Side-chain swaps in a minibinder against a Sphingomonas peptidase A2 domain-containing protein

The target, possibly a single domain of the Sphingomonas peptidase A2 domain-containing protein: MPLIEWSHNRQRLVLPIVVMAPLRAANPNLSMRTMGLIDTGPTGTGIRADVAEALELRAKGQRRVHTANGMMMAAEYLVRIGFVCGDYRDPDFVADRHQPYVLDKQYTGFALQKGVRLPLLIGMDILGEADLSLYRDGDARLHLY

The starting minibinder, 84 residues long: MSLAEKIIKKAIELLKKNGKDKELIEELEKAAEKGDAKVQIDLFGDKLTIYVFFKYEGKKKELKVAIYSDGEPTMSNIQKLLEN

In silico complex, binder last:
Amino acid sequence: MPLIEWSHNRQRLVLPIVVMAPLRAANPNLSMRTMGLIDTGPTGTGIRADVAEALELRAKGQRRVHTANGMMMAAEYLVRIGFVCGDYRDPDFVADRHQPYVLDKQYTGFALQKGVRLPLLIGMDILGEADLSLYRDGDARLHLY
Amino acid sequence: MSLAEKIIKKAIELLKKNGKDKELIEELEKAAEKGDAKVQIDLFGDKLTIYVFFKYEGKKKELKVAIYSDGEPTMSNIQKLLEN
Repeated sequence: MPLIEWSHNRQRLVLPIVVMAPLRAANPNLSMRTMGLIDTGPTGTGIRADVAEALELRAKGQRRVHTANGMMMAAEYLVRIGFVCGDYRDPDFVADRHQPYVLDKQYTGFALQKGVRLPLLIGMDILGEADLSLYRDGDARLHLY
Repeated sequence: MSLAEKIIKKAIELLKKNGKDKELIEELEKAAEKGDAKVQIDLFGDKLTIYVFFKYEGKKKELKVAIYSDGEPTMSNIQKLLEN
């Protein structure tokens, strides 16, 4: 069952995320596991440039973004996204022993601006296809389909 | 040559330089030749860890071989991960 349970404790929603190149890319055997911000604000998923470079992703396009210095171009990359499902509150859970649940779709991620602390931003393009629950006792659930 | 291939070749070079685990090196070389070796990069904060996974042909086993910290593999780190 593709379910993730963790404690948010009124902090930023951060989970380990696995990012992989597209199946037909030059590096299908290369993946990166890092921390991603679960963010319902943006409509798209963001990828810091060092992640894209480490995976040797080829830009499939660009999009314009508004910055304090005017319009800037952000690269777009096709990626696969995976989550390590399980109950992170369980002391017996070892995320390293579980294969990621890889989402069926491939996503167009956009390059995050230089200087962002978290390498990945998981937006509504992904979250809108899931059930996200935040409980006042500090628990969180993400159910993937 | 892809980054995954460069990482695997570096791991093999360092294992050979240390003169240990000859059977392990041969199995990794076989897996790399077949395209059956996988590379995972863990990036948490400013810590970078690189793992190489491969299967043993004939009998399907998955072994972890980590190239620990700062991108430089060591025999101790690789041997430790193989014990898992």

The site centred on a target strand running from L30 to M35. The binder's first strand lay alongside it, with V39, I41 and L43 making backbone hydrogen bonds to target N29, S31 and R33. Nearby, the binder's amino-terminal end met target N27, L30 and E56.

All structures and binding effects described here were computed, and experiments would be needed to confirm them. Each step made one or two swaps in the reference, meaning the best design up to that point, and was judged against it. Swaps were carried forward only where stated.

1. A4L in the first helix, combined with I41D in the first strand, gave a far poorer predicted binder. A4 had only grazed target N27 and L30, whereas I41 had rested against target L30 and M32 in the middle of the paired strands. The variant could not be placed reliably on the target. Burying a carboxylate among nonpolar side chains was the likelier cause, although the swaps were not separated.

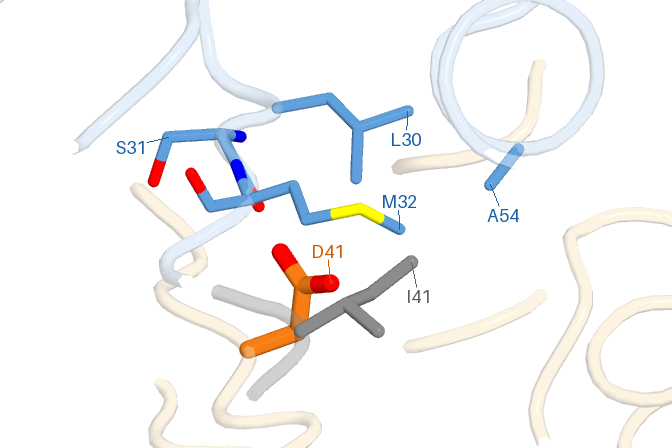
I41D overlaid on the reference pose near target L30, S31, M32 and A54, with the old side chain gray, the new one orange and target residues blue. Only one of the repeated predictions is pictured each time, with dashes for its possible hydrogen bonds; the discussion ignores those that don't recur across predictions.

2. V39L, in the first strand, brought a large predicted loss. The valine had lain against target L30 while its backbone paired with N29 and S31; with leucine, no dependable binding arrangement emerged. Both residues are hydrophobic, so the difference probably lay in shape, valine being shorter and, with its beta branch, better suited to a strand.

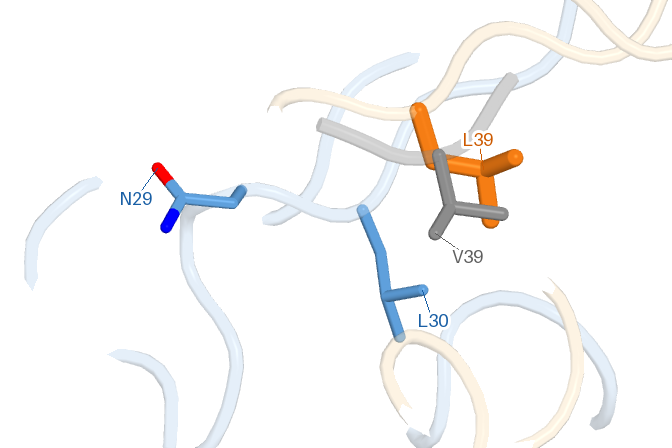
V39L beside target N29 and L30.

3. With M75F in the third helix, the design ranked better and became the reference. Methionine had made no lasting contact with the target, but phenylalanine settled against E53 in a target helix. The broad, rigid ring may have covered the aliphatic part of that glutamate, extending the interface beyond the paired strands.

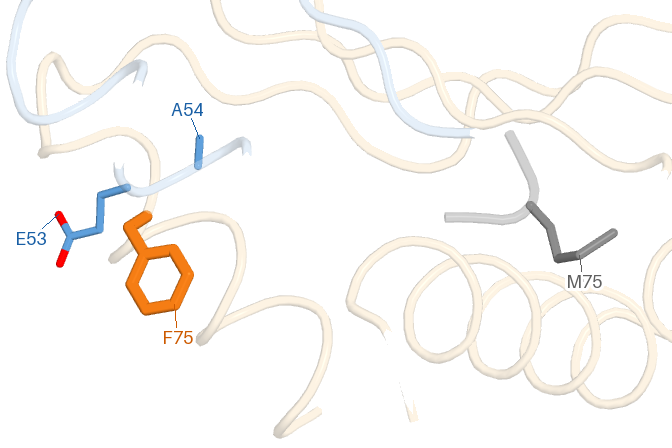
M75F near target E53 and A54, with the earlier binder overlaid on the new pose.

4. The first-strand swaps Q40M and D42A were together expected to reduce affinity. M40 leaned on target R33, which the glutamine had only brushed, but A42 gave up the aspartate's salt bridge and packing with the same arginine. The added nonpolar contact apparently failed to repay the lost charge pair, though neither swap was examined alone.

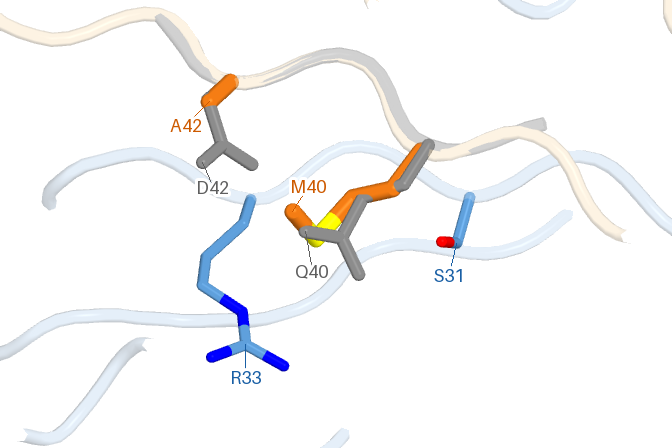
Q40M and D42A with target S31 and R33.

5. A4E in the first helix and L43P in the first strand ranked far worse. A4 had made only glancing contacts, while L43 had packed against target M32 and hydrogen-bonded through its backbone to R33 and T34. No trustworthy complex was obtained. Proline lacks an amide hydrogen and fits strands badly, so it plausibly broke the pairing, but a contribution from A4E could not be excluded.

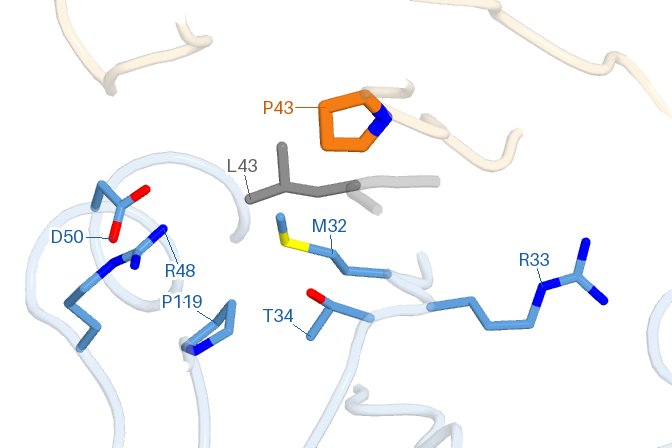
L43P overlaid on the reference pose, with target M32, R33, T34 and R48 among its neighbours.

6. L43K alone produced a large predicted loss. The backbone bonds to target R33 and T34 survived, but the packing against M32 disappeared and the lysine's positive charge came close to target R48. Strand pairing thus seemed insufficient when the side chain traded a hydrophobic contact for electrostatic repulsion.

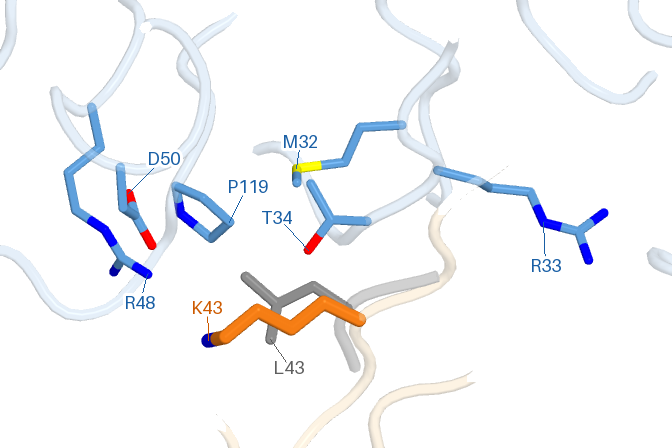
L43K among target M32, R33, T34, R48, D50 and P119.

7. T74V, in the third helix, left the ranking essentially unchanged and was not kept. Threonine and valine, which are similar in shape, both lightly touched target M32, D50 and A54. The threonine hydroxyl therefore appeared to contribute little at this margin of the interface.

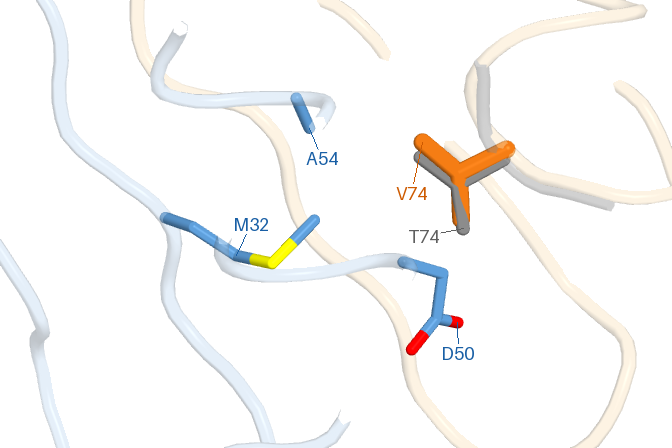
T74V near target M32, D50 and A54.

8. A37L, in the loop leading into the first strand, made a far poorer predicted binder. Alanine had merely skimmed target N29, yet the variant had no well-defined position on the target. The contacts did not explain so large an effect; the loop may have lacked room for a bulkier residue.

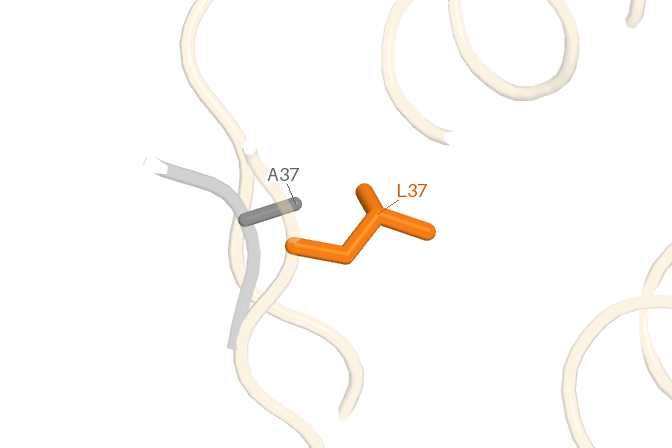
A37L, with no target residue near enough to be drawn.

9. Pairing K38R with I41A in the first strand was expected to reduce affinity sharply. K38 had rested on target N29, and I41 on L30 and M32, but the variant's placement was too uncertain for new contacts to be assigned. Arginine preserved the charge at 38, whereas alanine removed most of a central hydrophobic side chain. I41A was therefore the stronger suspect, though it was not isolated.

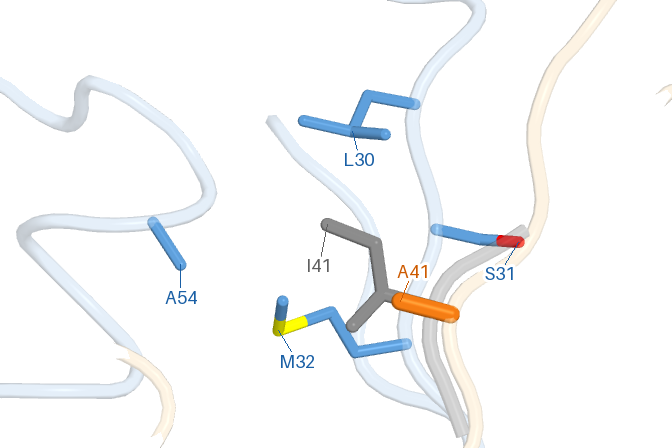
I41A with target L30, S31, M32 and A54.

10. S2P near the amino terminus and F44M in the first strand gave a predicted gain, and both entered the reference. Proline replaced the serine's hydrogen bond to target N27 with light contacts to A26, N27 and E56. Methionine covered target R33, T34 and M35, as phenylalanine had. Elsewhere, binder Q40 gained hydrogen bonds to target S31 and the R97 backbone, and binder Y51 came against R97. The benefit may have arisen from this wider adjustment and could not be assigned to either swap.

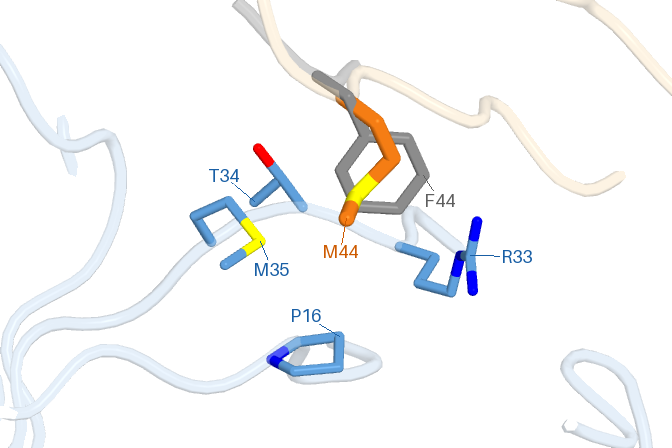
F44M beside target P16, R33, T34 and M35.

11. P2T, together with E62R in the third strand, ranked about level with the reference, which was retained. T2 restored a hydrogen bond to target N27, and the charge reversal at 62 moved a salt bridge from target R97 to D96. Binder A4 and L43 gained packing, but the Q40 hydrogen bonds and the Y51 contact from step 10 were lost. These exchanges seemed roughly to cancel.

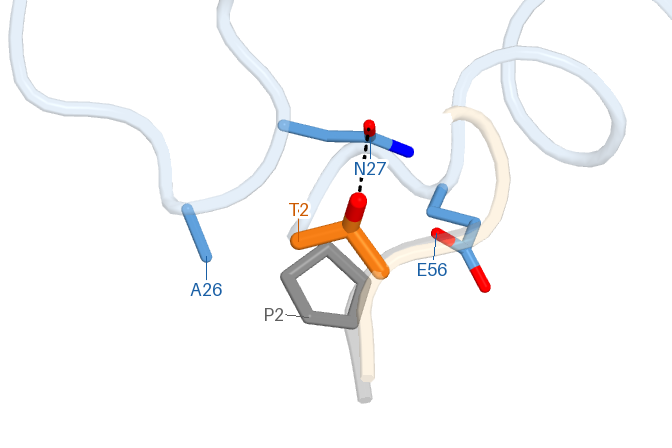
P2T near target A26, N27 and E56.

12. A large predicted loss followed L3F in the first helix. Like leucine, phenylalanine lay against target L30 and E56 and made backbone hydrogen bonds to N27 and E56, and binder Q40 even gained packing with target R97. The contacts thus offered no explanation, although a rigid ring might have fitted this spot less comfortably than leucine.

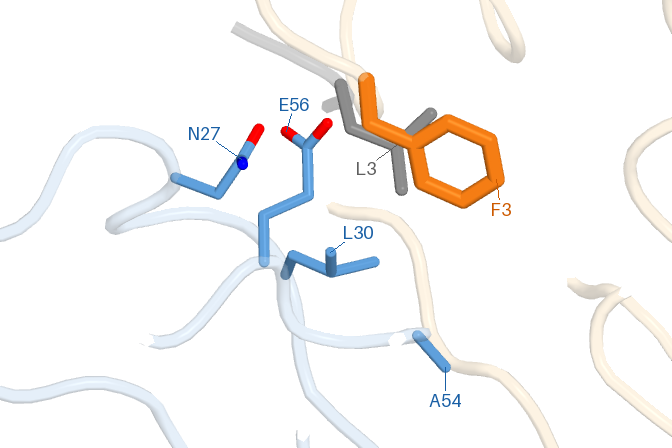
L3F with target N27, L30, A54 and E56.

13. I41T by itself ranked far worse. Isoleucine had engaged target L30 and M32, and with threonine no credible bound arrangement was found. Threonine keeps the beta branch but is smaller and polar, which suggested that hydrophobic bulk mattered here beyond a preference for strand geometry. The same reading fitted the aspartate and alanine variants of steps 1 and 9.

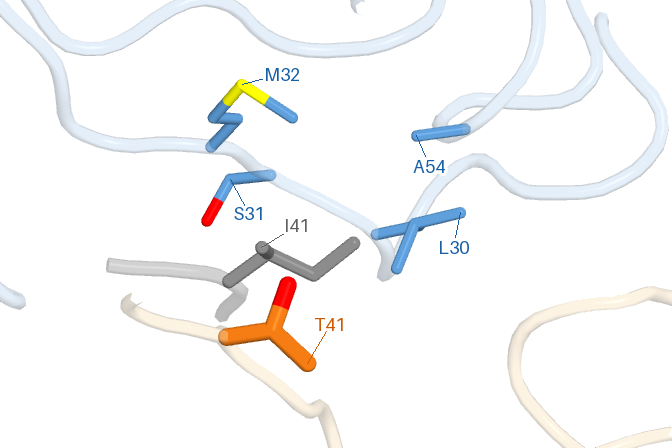
I41T overlaid on the reference pose beside target L30, S31, M32 and A54.

14. The reversion M44F, combined with E62R, made no appreciable difference to predicted binding and was not adopted. F44 reached target P16 in addition to R33, T34 and M35, R62 again paired with target D96 in place of R97, and binder K38 gained a hydrogen bond to target N29. The Q40 hydrogen bonds and Y51 packing vanished as in step 11, hinting that the shared E62R disturbed them.

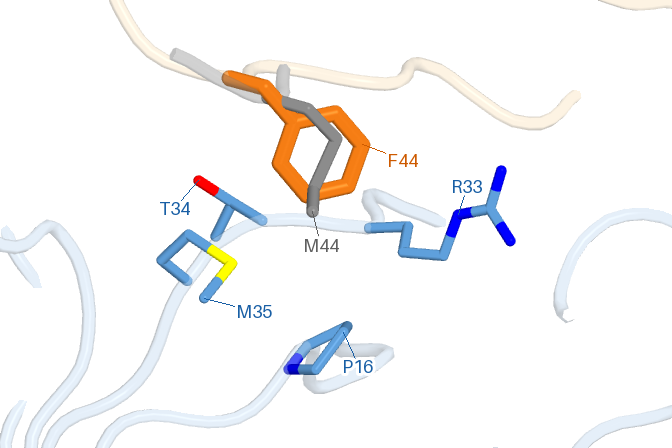
M44F beside target P16, R33, T34 and M35.

15. D42Y, in the first strand, yielded a much poorer predicted binder. Tyrosine still lay against target R33 and added packing and a hydrogen bond with D96, but the salt bridge was gone. Binder T74 gained a hydrogen bond to target D50, while binder A4, Q40 and F53 lost interactions with target N27, R97 and H98, respectively. Taken with step 4, this suggested that a negative charge facing R33 was worth more than extra contact surface.

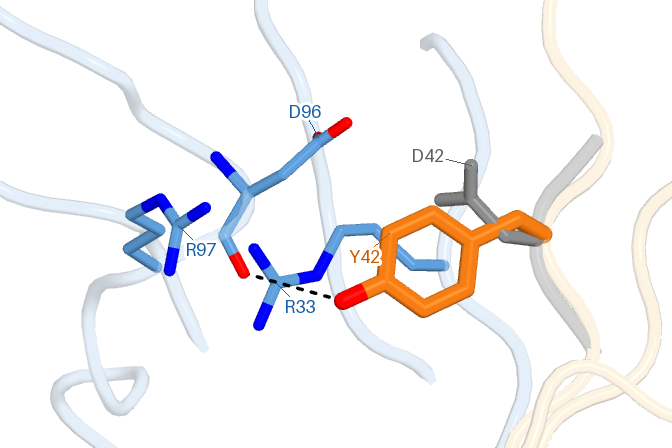
D42Y with target R33, D96 and R97.

16. K38G was predicted to be about neutral, so lysine stayed in the reference. Packing against target N29 dwindled to a light touch, while binder A37 gained a backbone hydrogen bond to N29 and binder L43 closed on target M32. The lysine side chain appeared dispensable, or at least easily compensated.

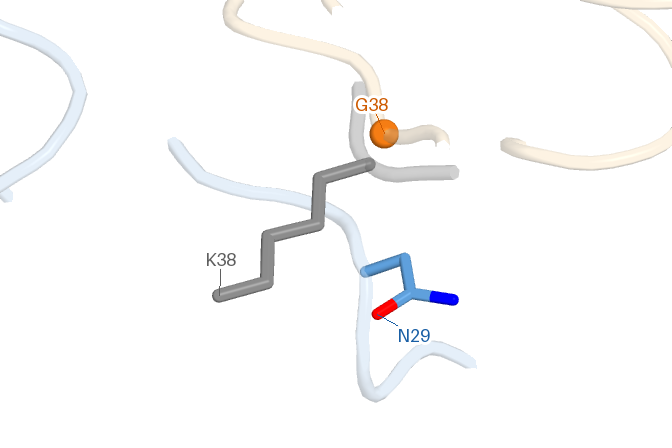
K38G next to target N29.

17. T74D was expected to reduce affinity. In the current reference, threonine sat against target M32 and A54, whereas aspartate held no persistent contact. Since valine had been tolerated, charge was the probable difficulty: a carboxylate would be costly to desolvate on this nonpolar patch and might be repelled by target D50.

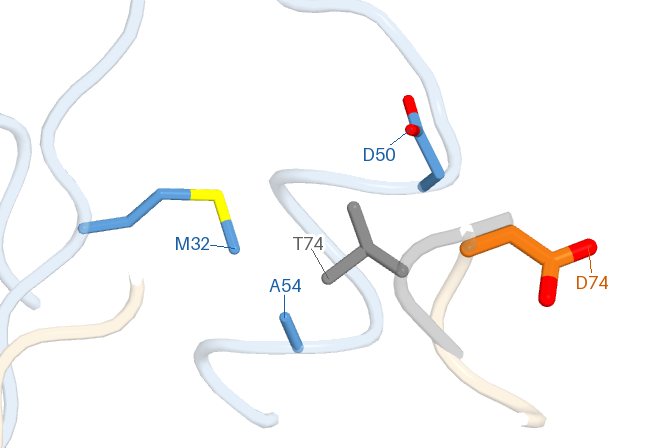
T74D near target M32, D50 and A54.

18. With L3N, the design ranked far worse. Asparagine only grazed target N27, giving up the leucine's packing with L30 and E56 and its backbone hydrogen bonds. Binder A4 and Q40 also lost hydrogen bonds, and new packing by binder M1 and A4 did not make up the difference. Alongside L3F, this implied that position 3 needed both nonpolar character and a leucine-like shape.

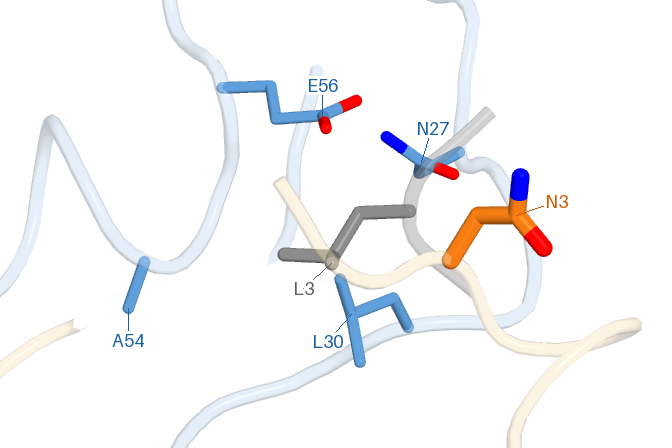
L3N with target N27, L30, A54 and E56.

19. K38E gave a better predicted binder and was kept. Glutamate made only light contact with target N29 and H98, where lysine had packed against N29. Around it, binder A37 gained a backbone hydrogen bond to N29, and binder Q40 and I41 gained packing with target R97 and A54, respectively. Because simply removing the lysine had been neutral, the negative charge may have helped, perhaps through longer-range attraction to R97, although E38 formed no salt bridge.

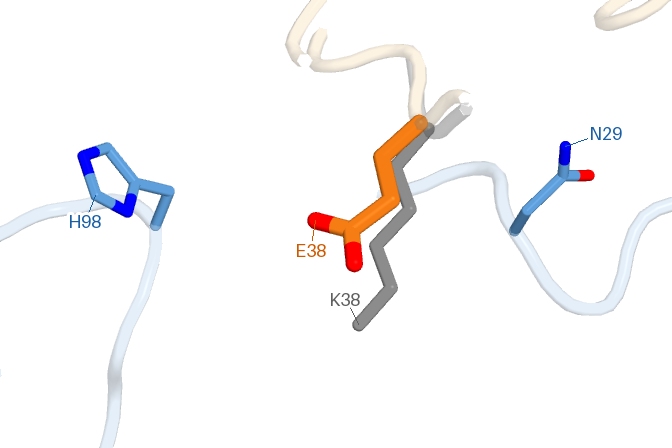
K38E near target N29 and H98.

The best design overall carried S2P, K38E, F44M and M75F. It ranked far better than the starting minibinder, and its interface was predicted with confidence.

Its sequence: MPLAEKIIKKAIELLKKNGKDKELIEELEKAAEKGDAEVQIDLMGDKLTIYVFFKYEGKKKELKVAIYSDGEPTFSNIQKLLEN

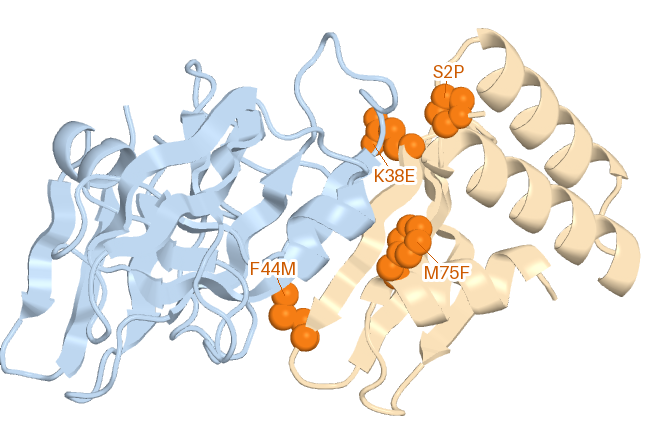
The whole final complex, with the target pale blue, the binder pale orange and the side chains that differ from the start shown as orange spheres.

Against this target, the predictions favoured a binder strand that paired with the backbone from N29 to T34 and presented closely fitting aliphatic side chains. Binder V39, I41 and L43 carried that role against target L30 and M32, and D42 supplied the negative charge opposite target R33. Binder L3 anchored the first helix at target N27 and E56. Position 44 accommodated methionine or phenylalanine, while alanine was preferred to leucine at 37.

The predicted gains came from around this core: phenylalanine at 75 against target E53, glutamate at 38, and proline at 2 together with methionine at 44. In the final model, binder Q40, Y51 and E62 also gathered around target R97, with binder F53 and K60 against target H98. The predictions disfavoured smaller or polar residues at 41, leucine at 39, an aromatic or polar residue at 3, loss of the acid at 42, lysine and probably proline at 43, and a negative charge at 74.